Q: The target is a zinc-ribbon domain-containing protein from Eubacteriales.

Target sequence: MDHLMKEEREIFKGAANIQYQKGPASVLGYNKGGHLTLTNQRLIFIAHALNIGQKEYYIPLSEIKYAQNGFHILTPTPNMIKIECNSGEIYKFVVKGKEKETWKRLIMQYALEVKQKKTVESNTNVSVKFCSNCGNQILANAKFCGNCGMKIQQ

Starting minibinder sequence: DSYEKVYDAASEVHDIILDGGDDFEEQVYKYLKKAKLSDKEQEMLVKSIKYNMPEYAEMVERVLDKLNN

Predicted complex (target, then binder):
Amino acid sequence: MDHLMKEEREIFKGAANIQYQKGPASVLGYNKGGHLTLTNQRLIFIAHALNIGQKEYYIPLSEIKYAQNGFHILTPTPNMIKIECNSGEIYKFVVKGKEKETWKRLIMQYALEVKQKKTVESNTNVSVKFCSNCGNQILANAKFCGNCGMKIQQ
Amino acid sequence: DSYEKVYDAASEVHDIILDGGDDFEEQVYKYLKKAKLSDKEQEMLVKSIKYNMPEYAEMVERVLDKLNN
Repeated sequence: MDHLMKEEREIFKGAANIQYQKGPASVLGYNKGGHLTLTNQRLIFIAHALNIGQKEYYIPLSEIKYAQNGFHILTPTPNMIKIECNSGEIYKFVVKGKEKETWKRLIMQYALEVKQKKTVESNTNVSVKFCSNCGNQILANAKFCGNCGMKIQQ
Repeated sequence: DSYEKVYDAASEVHDIILDGGDDFEEQVYKYLKKAKLSDKEQEMLVKSIKYNMPEYAEMVERVLDKLNN
């Protein structure tokens, strides 16, 4: 079965465990193991075969609002990457420690490329860029990201 | 400090599990034996695993029971 769309190519793939939350409120969570794939267009998670429930998750890079380290007030969340989408959906992936920075870097790189392409097509008289930490759209002259608080370098 | 020790231990346990080896429980045992976590740190580790990978929490509890007895 071909999971890739036209002009879509795989960039990076690895084992992961997913936590999925369906809406902006944390109503339902689900945890399962599988494989995470980054393409030039999407983040794709395929759960191990014969899992109960939804086993395929597709996240268009254009829909990623930000990607950052996971956090929980009561317990450590090592190697967790939190993805929040424009819809308010939240995906959390636990990845291998050796791959964590590669995942974060590549997700940010390809999400920013997709968003920069869309920004150029839609408007050229407003100077904007995207936060390298979370992917949020910011003014080109901003000193701090309004979403994640990261200091923006010139 | 204790938070950093638990963070590192949970990270390594996650890596061992994600590698998918048939002997992952033995590998977790060998690692945790060297980590020498206090009782409180072991409690924090179990809570972290329950949150991050709940399907493996019983295995981690079993390993810790073995180390303490």

All structures and outcomes here are computed rather than measured, with each effect judged by comparing predicted interfaces.

What happens when the binder takes Y7G and Y51M together?

A: The modelled interface deteriorates sharply. In the parent, binder Tyr7 rests on target Pro76 and Pro78, while binder Tyr51 lies against target His72, Thr75, Thr77 and Met80 and hydrogen-bonds to Lys92. The new design cannot be placed reliably on the target, so its contacts are unknown. Losing two aromatic rings probably removes much of the packing, and glycine may loosen helix 1, but neither change can be blamed alone.

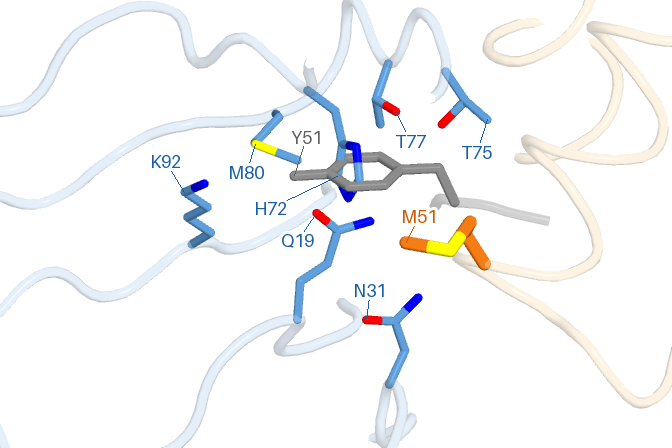
Y51M is shown with the old side chain gray, the new one orange, and target residues including His72, Met80 and Lys92 blue. Each close-up shows one of several predicted models, with close polar atoms joined by dashes; a bond that most other predictions lack is treated as absent in the text.

Q: What does L18I do in helix 1?

A: It brings a predicted loss. Binder Leu18 sits against target Ala15, Ala16, Val95 and Lys96. Isoleucine trades Ala16 for Val94, and binder Glu55 loses its hydrogen bond to target Asn17, though other contacts form. Branching closer to the backbone may suit this patch less well.

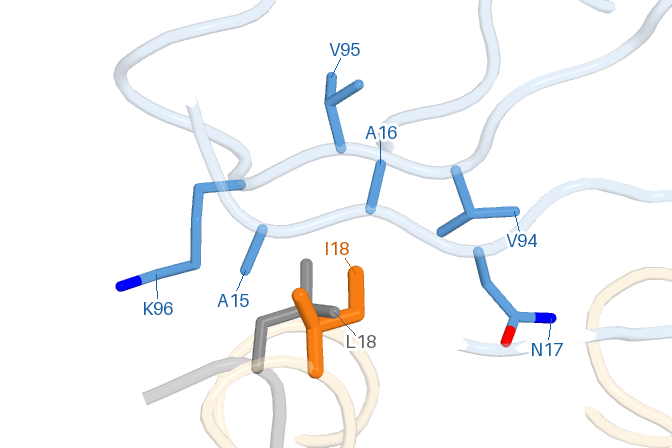
L18I is shown beside target Ala15, Ala16, Val94, Val95 and Lys96.

Q: And S11Q, in the same helix?

A: It is predicted to be harmless, with no gain, so the starting design remains the parent. Binder Ser11 touches target Pro78 and hydrogen-bonds to Asn79. Glutamine keeps Pro78 and reaches Gly97 but gives up that bond. Binder Asp15 bonds to target Asn79 instead, which may compensate.

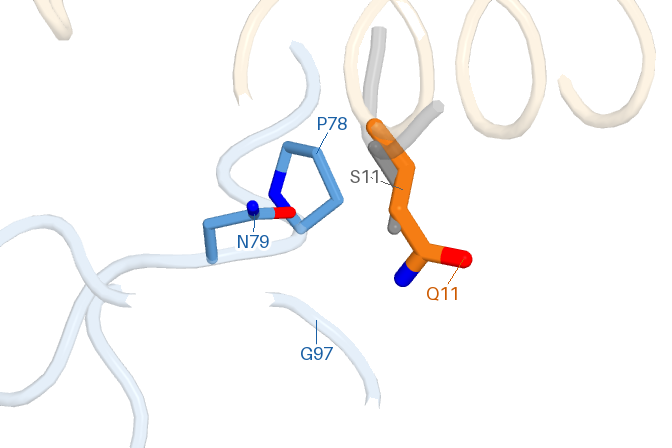
S11Q appears with target Pro78, Asn79 and Gly97.

Q: How does the design with K47P and E55L fare?

A: The modelled interface improves, and this design becomes the parent. Binder position 47, in helix 3, only grazes target Thr75 as either lysine or proline. In helix 4, binder Leu55 gives up the glutamate's hydrogen bond to target Asn17 and just brushes Asn31. Binder Ser48 gains packing against target Pro76, while binder Asn52 loses its bond to that proline's backbone. These contacts do not explain the gain, and neither change can take the credit alone.

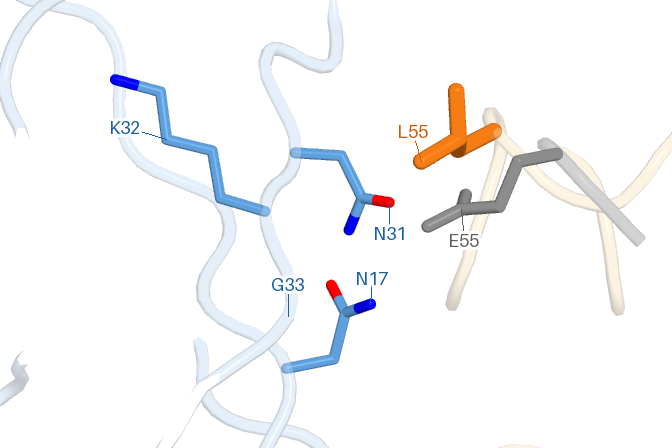
E55L is drawn near target Asn17 and Asn31.

Q: What comes of pairing Y7L with P54H?

A: The modelled interaction gets weaker. Binder Tyr7 covers target Pro76 and Pro78, whereas leucine reaches only Pro78. In helix 4, binder Pro54 rests on target Asn31, whereas histidine makes only glancing contact with Gly29 and Asn31. Aromatic rings stack well on prolines, so the missing tyrosine may matter, but both positions lose packing.

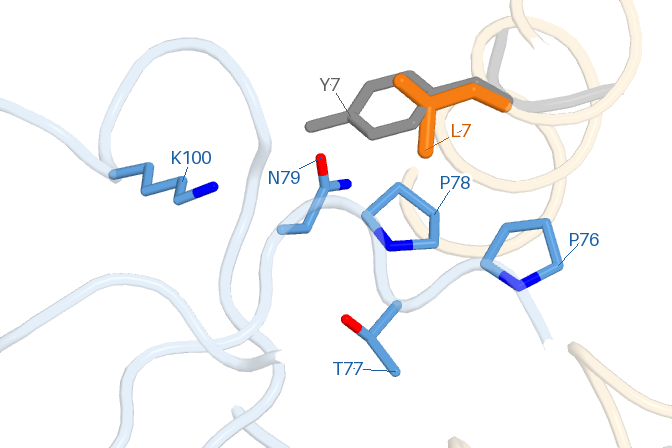
Y7L is shown with target Pro76, Thr77 and Pro78.

Q: What about L18V with P47I?

A: The pair is predicted to be harmful. Binder Val18 keeps target Ala15, Ala16 and Lys96 but exchanges Val95 for Val94. Binder Ile47, like the proline, hardly meets target Thr75. Packing also disappears between binder Ser48 and target Pro76, and between binder Pro54 and target Asn31. Valine branches near the backbone as isoleucine does, which could again be a poor fit at 18, although the change at 47 may contribute.

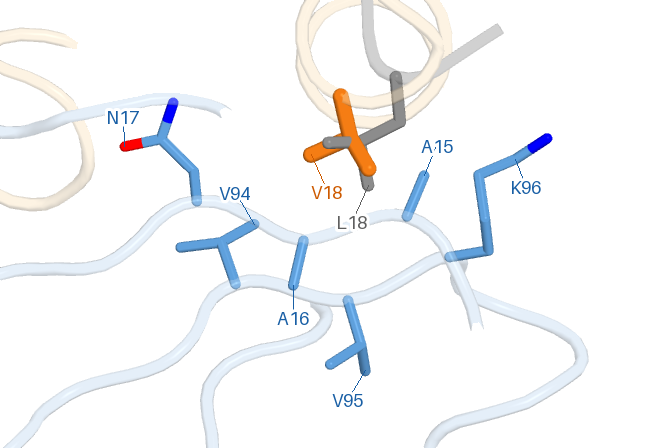
L18V appears among target Ala15, Ala16, Val94, Val95 and Lys96.

Q: How does L18F compare with the parent?

A: The modelled interface deteriorates. Binder Phe18 keeps all the leucine's partners and adds target Val94. However, binder Met53 loses its own contact with Val94, and binder Asn52 comes away from target Met80. In this parent, the larger ring may gain its contact at the expense of other binder residues.

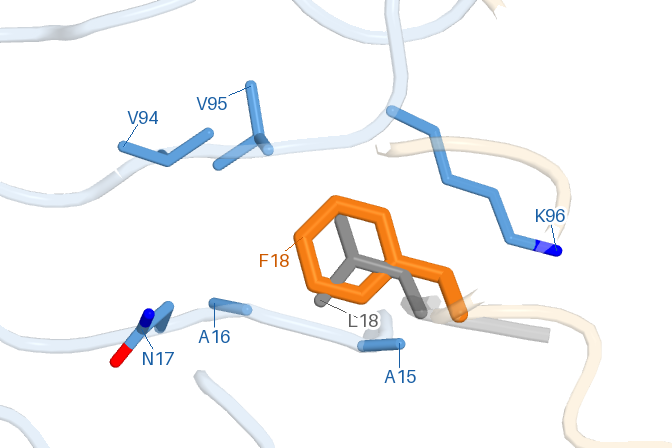
L18F is drawn with target Ala15, Ala16, Val94, Val95 and Lys96.

Q: What is the effect of N52D, in helix 3?

A: The result is a predicted loss. Binder Asn52 nestles against target Thr77, Met80 and Val94 and hydrogen-bonds to the backbone of Pro78. Aspartate keeps Thr77 and Met80 and bonds through its backbone to target Gln19, but loses Val94 and the Pro78 bond. A likely reason is that its charged side chain cannot donate a hydrogen bond to a backbone carbonyl and is costly to bury.

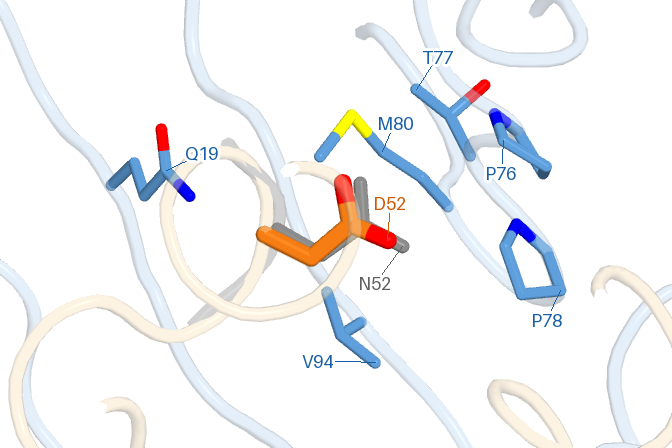
N52D is shown amid target Gln19, Thr77, Pro78, Met80 and Val94.

Q: Where does L55Q lead?

A: The modelled interaction gets stronger, and the change is carried forward. Where binder Leu55 only skims target Asn31, glutamine settles against it and hydrogen-bonds to target Asn17. Binder Asn52 also regains its bond to the backbone of target Pro76. A neutral amide, able to donate and accept hydrogen bonds, seems a better match than leucine for these two asparagines.

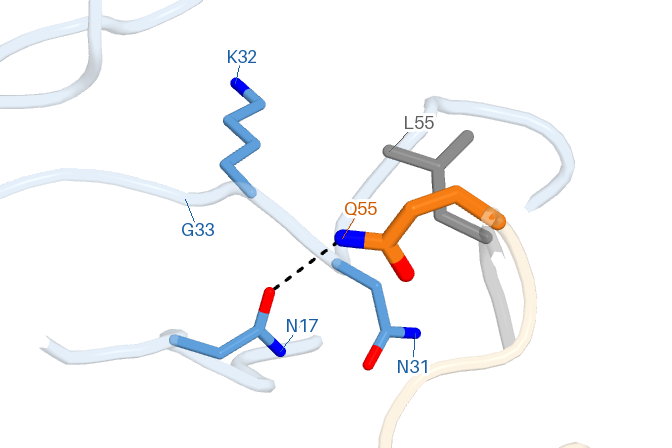
L55Q appears beside target Asn17 and Asn31.

Q: What does L18F do in this new parent?

A: The modelled interface is about as good as before, and Leu18 stays. The ring retains the leucine's contacts and adds target Asn17 and Val94, while binder Val6 meets target Pro76. This time binder Asn52 and Met53 lose nothing, which may be why phenylalanine is tolerated. The same change can fare differently in different parents, and extra contacts need not bring a gain.

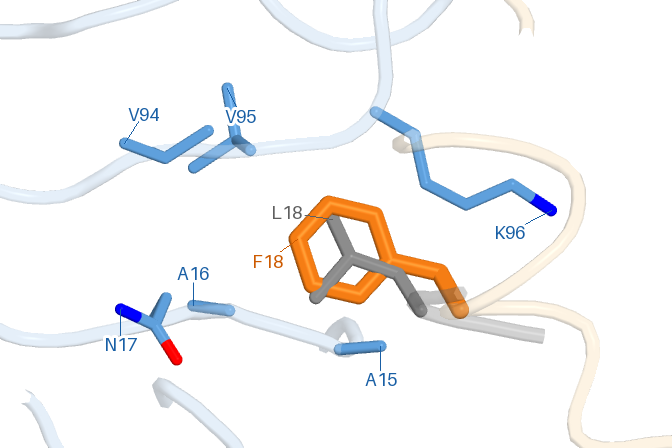
L18F is shown with target Ala15, Ala16, Asn17 and Val94.

Q: How do E4M and Q55N do together?

A: They give a predicted gain, making this design the parent. Binder position 4, in helix 1, has no lasting target contact with either side chain. Binder Asn55 drops the bond to target Asn17 and engages Asn31 closely, with packing and hydrogen bonds involving each residue's backbone. Binder Asn52 moves its bond from the backbone of target Pro76 to that of Pro78 and picks up Val94, and binder Pro54 reaches target Gln19. The shorter amide may allow a snugger fit, though its effect cannot be separated from that of E4M.

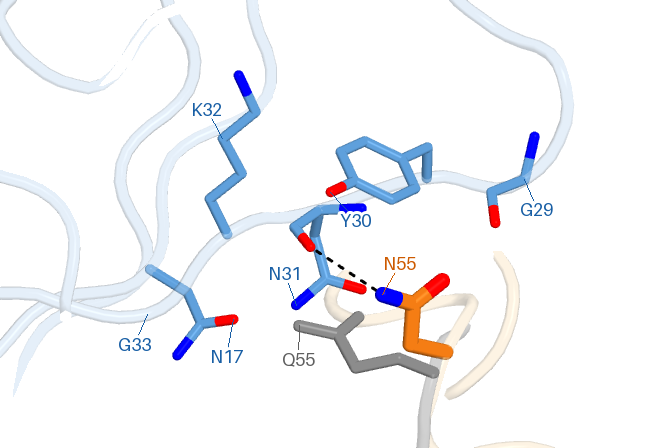
Q55N is drawn with target Asn17, Gly29, Tyr30 and Asn31.

Q: And K30E, in helix 2?

A: It is predicted to be harmful. Neither lysine nor glutamate at binder position 30 makes a stable contact with the target. Yet binder Asn52 shifts its bond back from target Pro78 to Pro76 and leaves Val94, and binder Pro54 leaves target Gln19. The charge reversal may act indirectly, but the contacts do not show how.

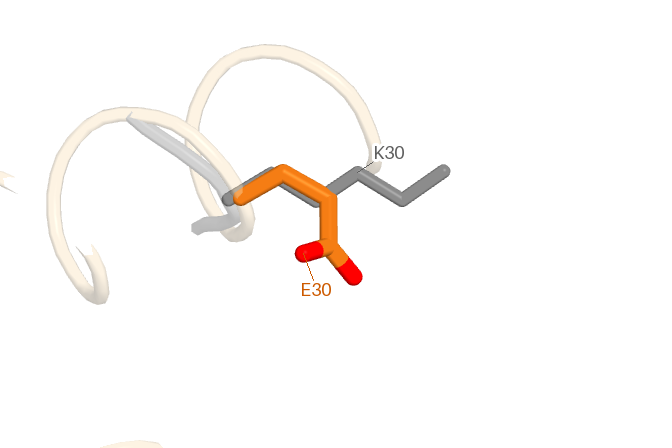
K30E is shown with no target residue close enough to draw.

Q: What happens with D15N and N55Q?

A: The modelled interaction weakens. In helix 1, binder Asn15 touches target Lys96 and bonds to the backbone of Gly97, just as the aspartate does. Binder Gln55 recovers the bond to target Asn17 but loses the hydrogen bonds with Asn31. Binder Asn52 and Pro54 also lose their holds on target Pro78, Val94 and Gln19. Either change could be responsible.

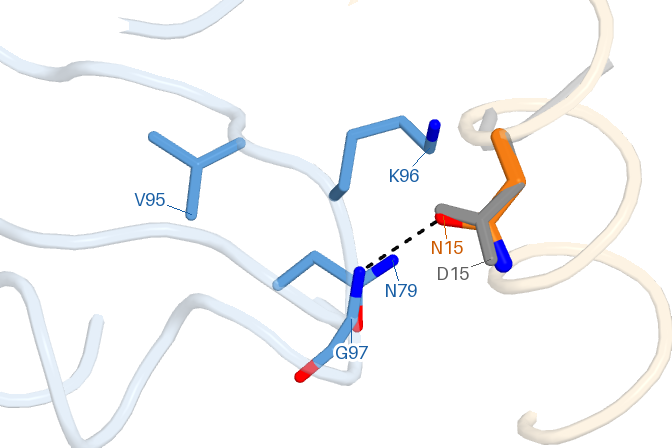
D15N appears with target Asn79, Lys96 and Gly97.

Q: What does D15N do alone?

A: It too gives a predicted loss, so the preceding result cannot simply be pinned on N55Q. Binder Asn15 keeps the bond to target Gly97 and adds one to Asn79, but no longer lies against Lys96. Binder Asn52 and Pro54 lose the same contacts as in the paired design. The aspartate's negative charge probably suits the neighboring target lysine better than a neutral amide does.

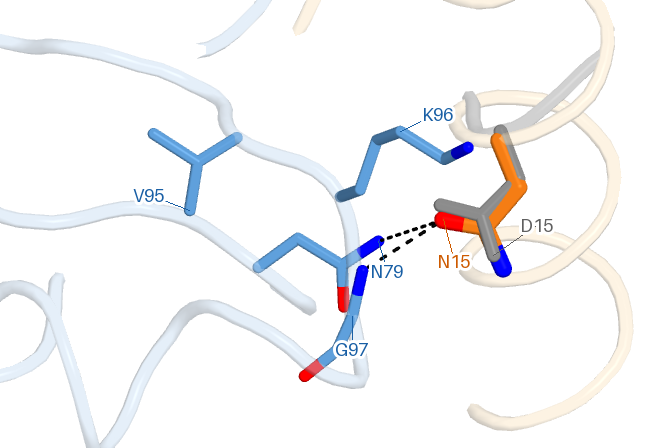
D15N is drawn beside target Asn79, Val95, Lys96 and Gly97.

Q: How about Y51Q with M53L?

A: The predicted loss is large. In helix 3, binder Gln51 keeps its backbone bond to target Gln19 and its contact with His72, but loses the tyrosine's packing against Thr77 and Met80 and its bond to Lys92. Binder Ser48 also loses its backbone bond to target Thr75. In the binder's loop, Leu53 meets target Asn17 and Val94 just as methionine does. That points to the missing aromatic ring as the likelier cause, although no design isolates it.

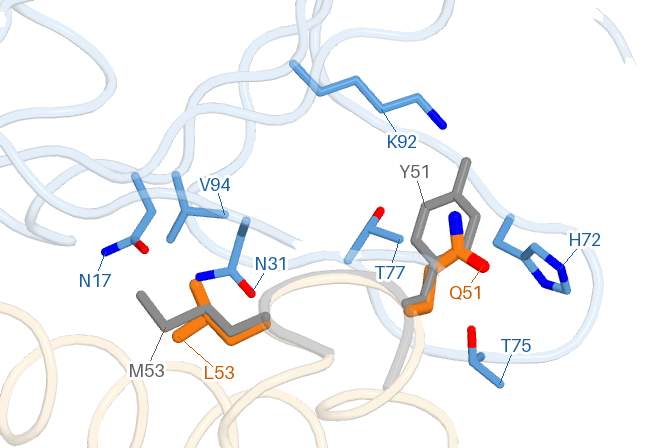
Y51Q and M53L are shown with target Asn17, His72, Thr77, Lys92 and Val94.

Q: What follows from H14L, in helix 1?

A: The change is predicted to be neutral and is not kept. Binder His14 leans on target Val94, and leucine adds Pro78 and Asn79. Meanwhile, binder Ser11 loses its backbone bond to target Asn79, and binder Asn52 leaves target Thr77 and shifts its bond from Pro78 to Pro76. The gains and losses may roughly cancel.

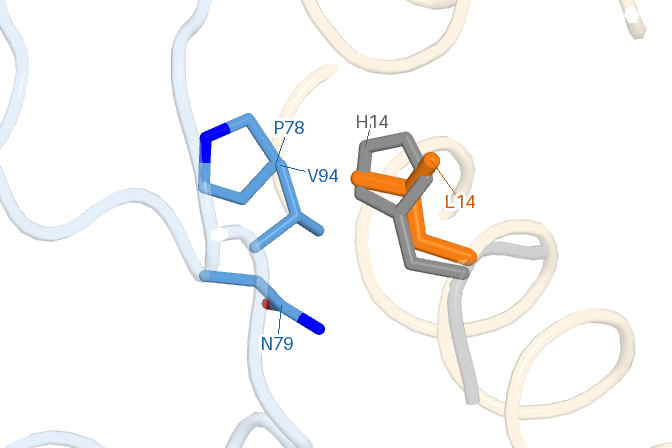
H14L appears next to target Pro78, Asn79 and Val94.

Q: How does the binder respond to S48Y and N55D?

A: The modelled interaction gets much weaker. In the parent, binder Ser48 in helix 3 hydrogen-bonds with target Thr75 and Pro76, and binder Asn55 bonds with target Asn31. With both changes, no dependable arrangement of the complex emerges. Tyrosine may be too bulky so close to the target's loop, and aspartate replaces a hydrogen-bond donor with a charge, but their effects cannot be told apart.

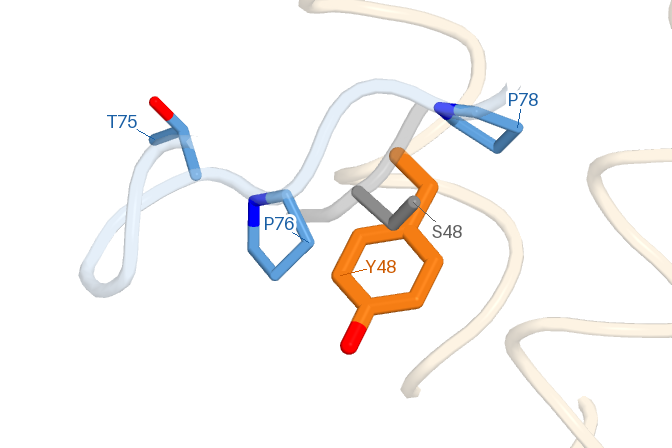
S48Y is drawn with target Thr75, Pro76 and Pro78.

Q: And K66R, in helix 4?

A: The modelled interaction is essentially unchanged, so the parent stands. Both side chains are positive, and neither keeps in contact with the target. A hydrogen bond appears between binder Tyr7 and target Lys100, without evident benefit.

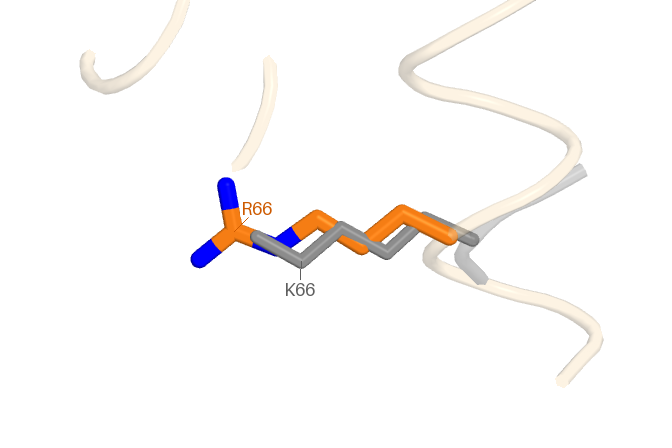
K66R is shown without target residues, as none lies near enough.

Q: Which design is best overall?

A: It is the one carrying E4M, K47P and E55N relative to the start, with position 55 passing through leucine and glutamine on the way. Its modelled interface is greatly improved over the starting one and is predicted with confidence.

Its sequence is: DSYMKVYDAASEVHDIILDGGDDFEEQVYKYLKKAKLSDKEQEMLVPSIKYNMPNYAEMVERVLDKLNN

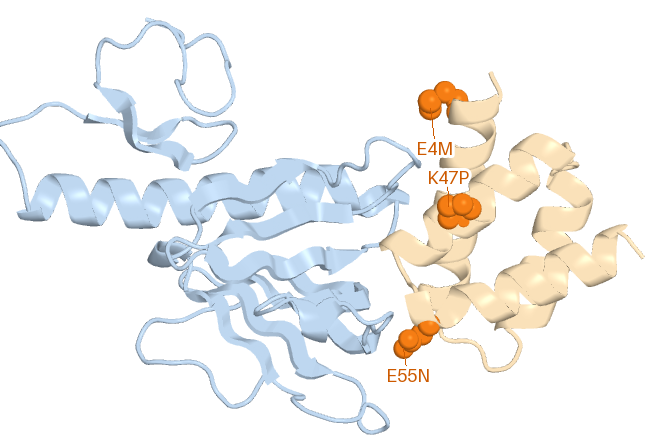
The whole final complex is shown with the target pale blue, the binder pale orange, and side chains that differ from the start as orange spheres.

Q: What does this target want from a binder?

A: The predictions favor a binder that grips the target's loop from Thr75 to Asn79 with helices 1 and 3. Binder Tyr7 covers that loop's prolines, helped by Tyr3, Val6, Ala10 and Ser11, while binder Tyr51 spans target His72, Thr77 and Met80 and bonds to Lys92. Aromatic rings at 7 and 51 and a small serine at 48 appear preferred, though that evidence comes from paired changes.

Single changes support a neutral asparagine at binder position 52, a negative aspartate at 15, and leucine at 18, against target Ala15, Ala16 and Val95. Binder Asp15 lies beside target Lys96, which also forms a salt bridge with binder Asp19. Near target Asn31, the predictions favor binder Pro54 followed by a neutral amide, with asparagine in the best design.

They argue against isoleucine and probably valine at binder position 18, aspartate at 52, and glutamate at 30, even though it lies off the interface. Phenylalanine at 18 is neutral at best. The largest predicted losses come in designs that replace binder Tyr51 or combine a bulky residue at 48 with aspartate at 55.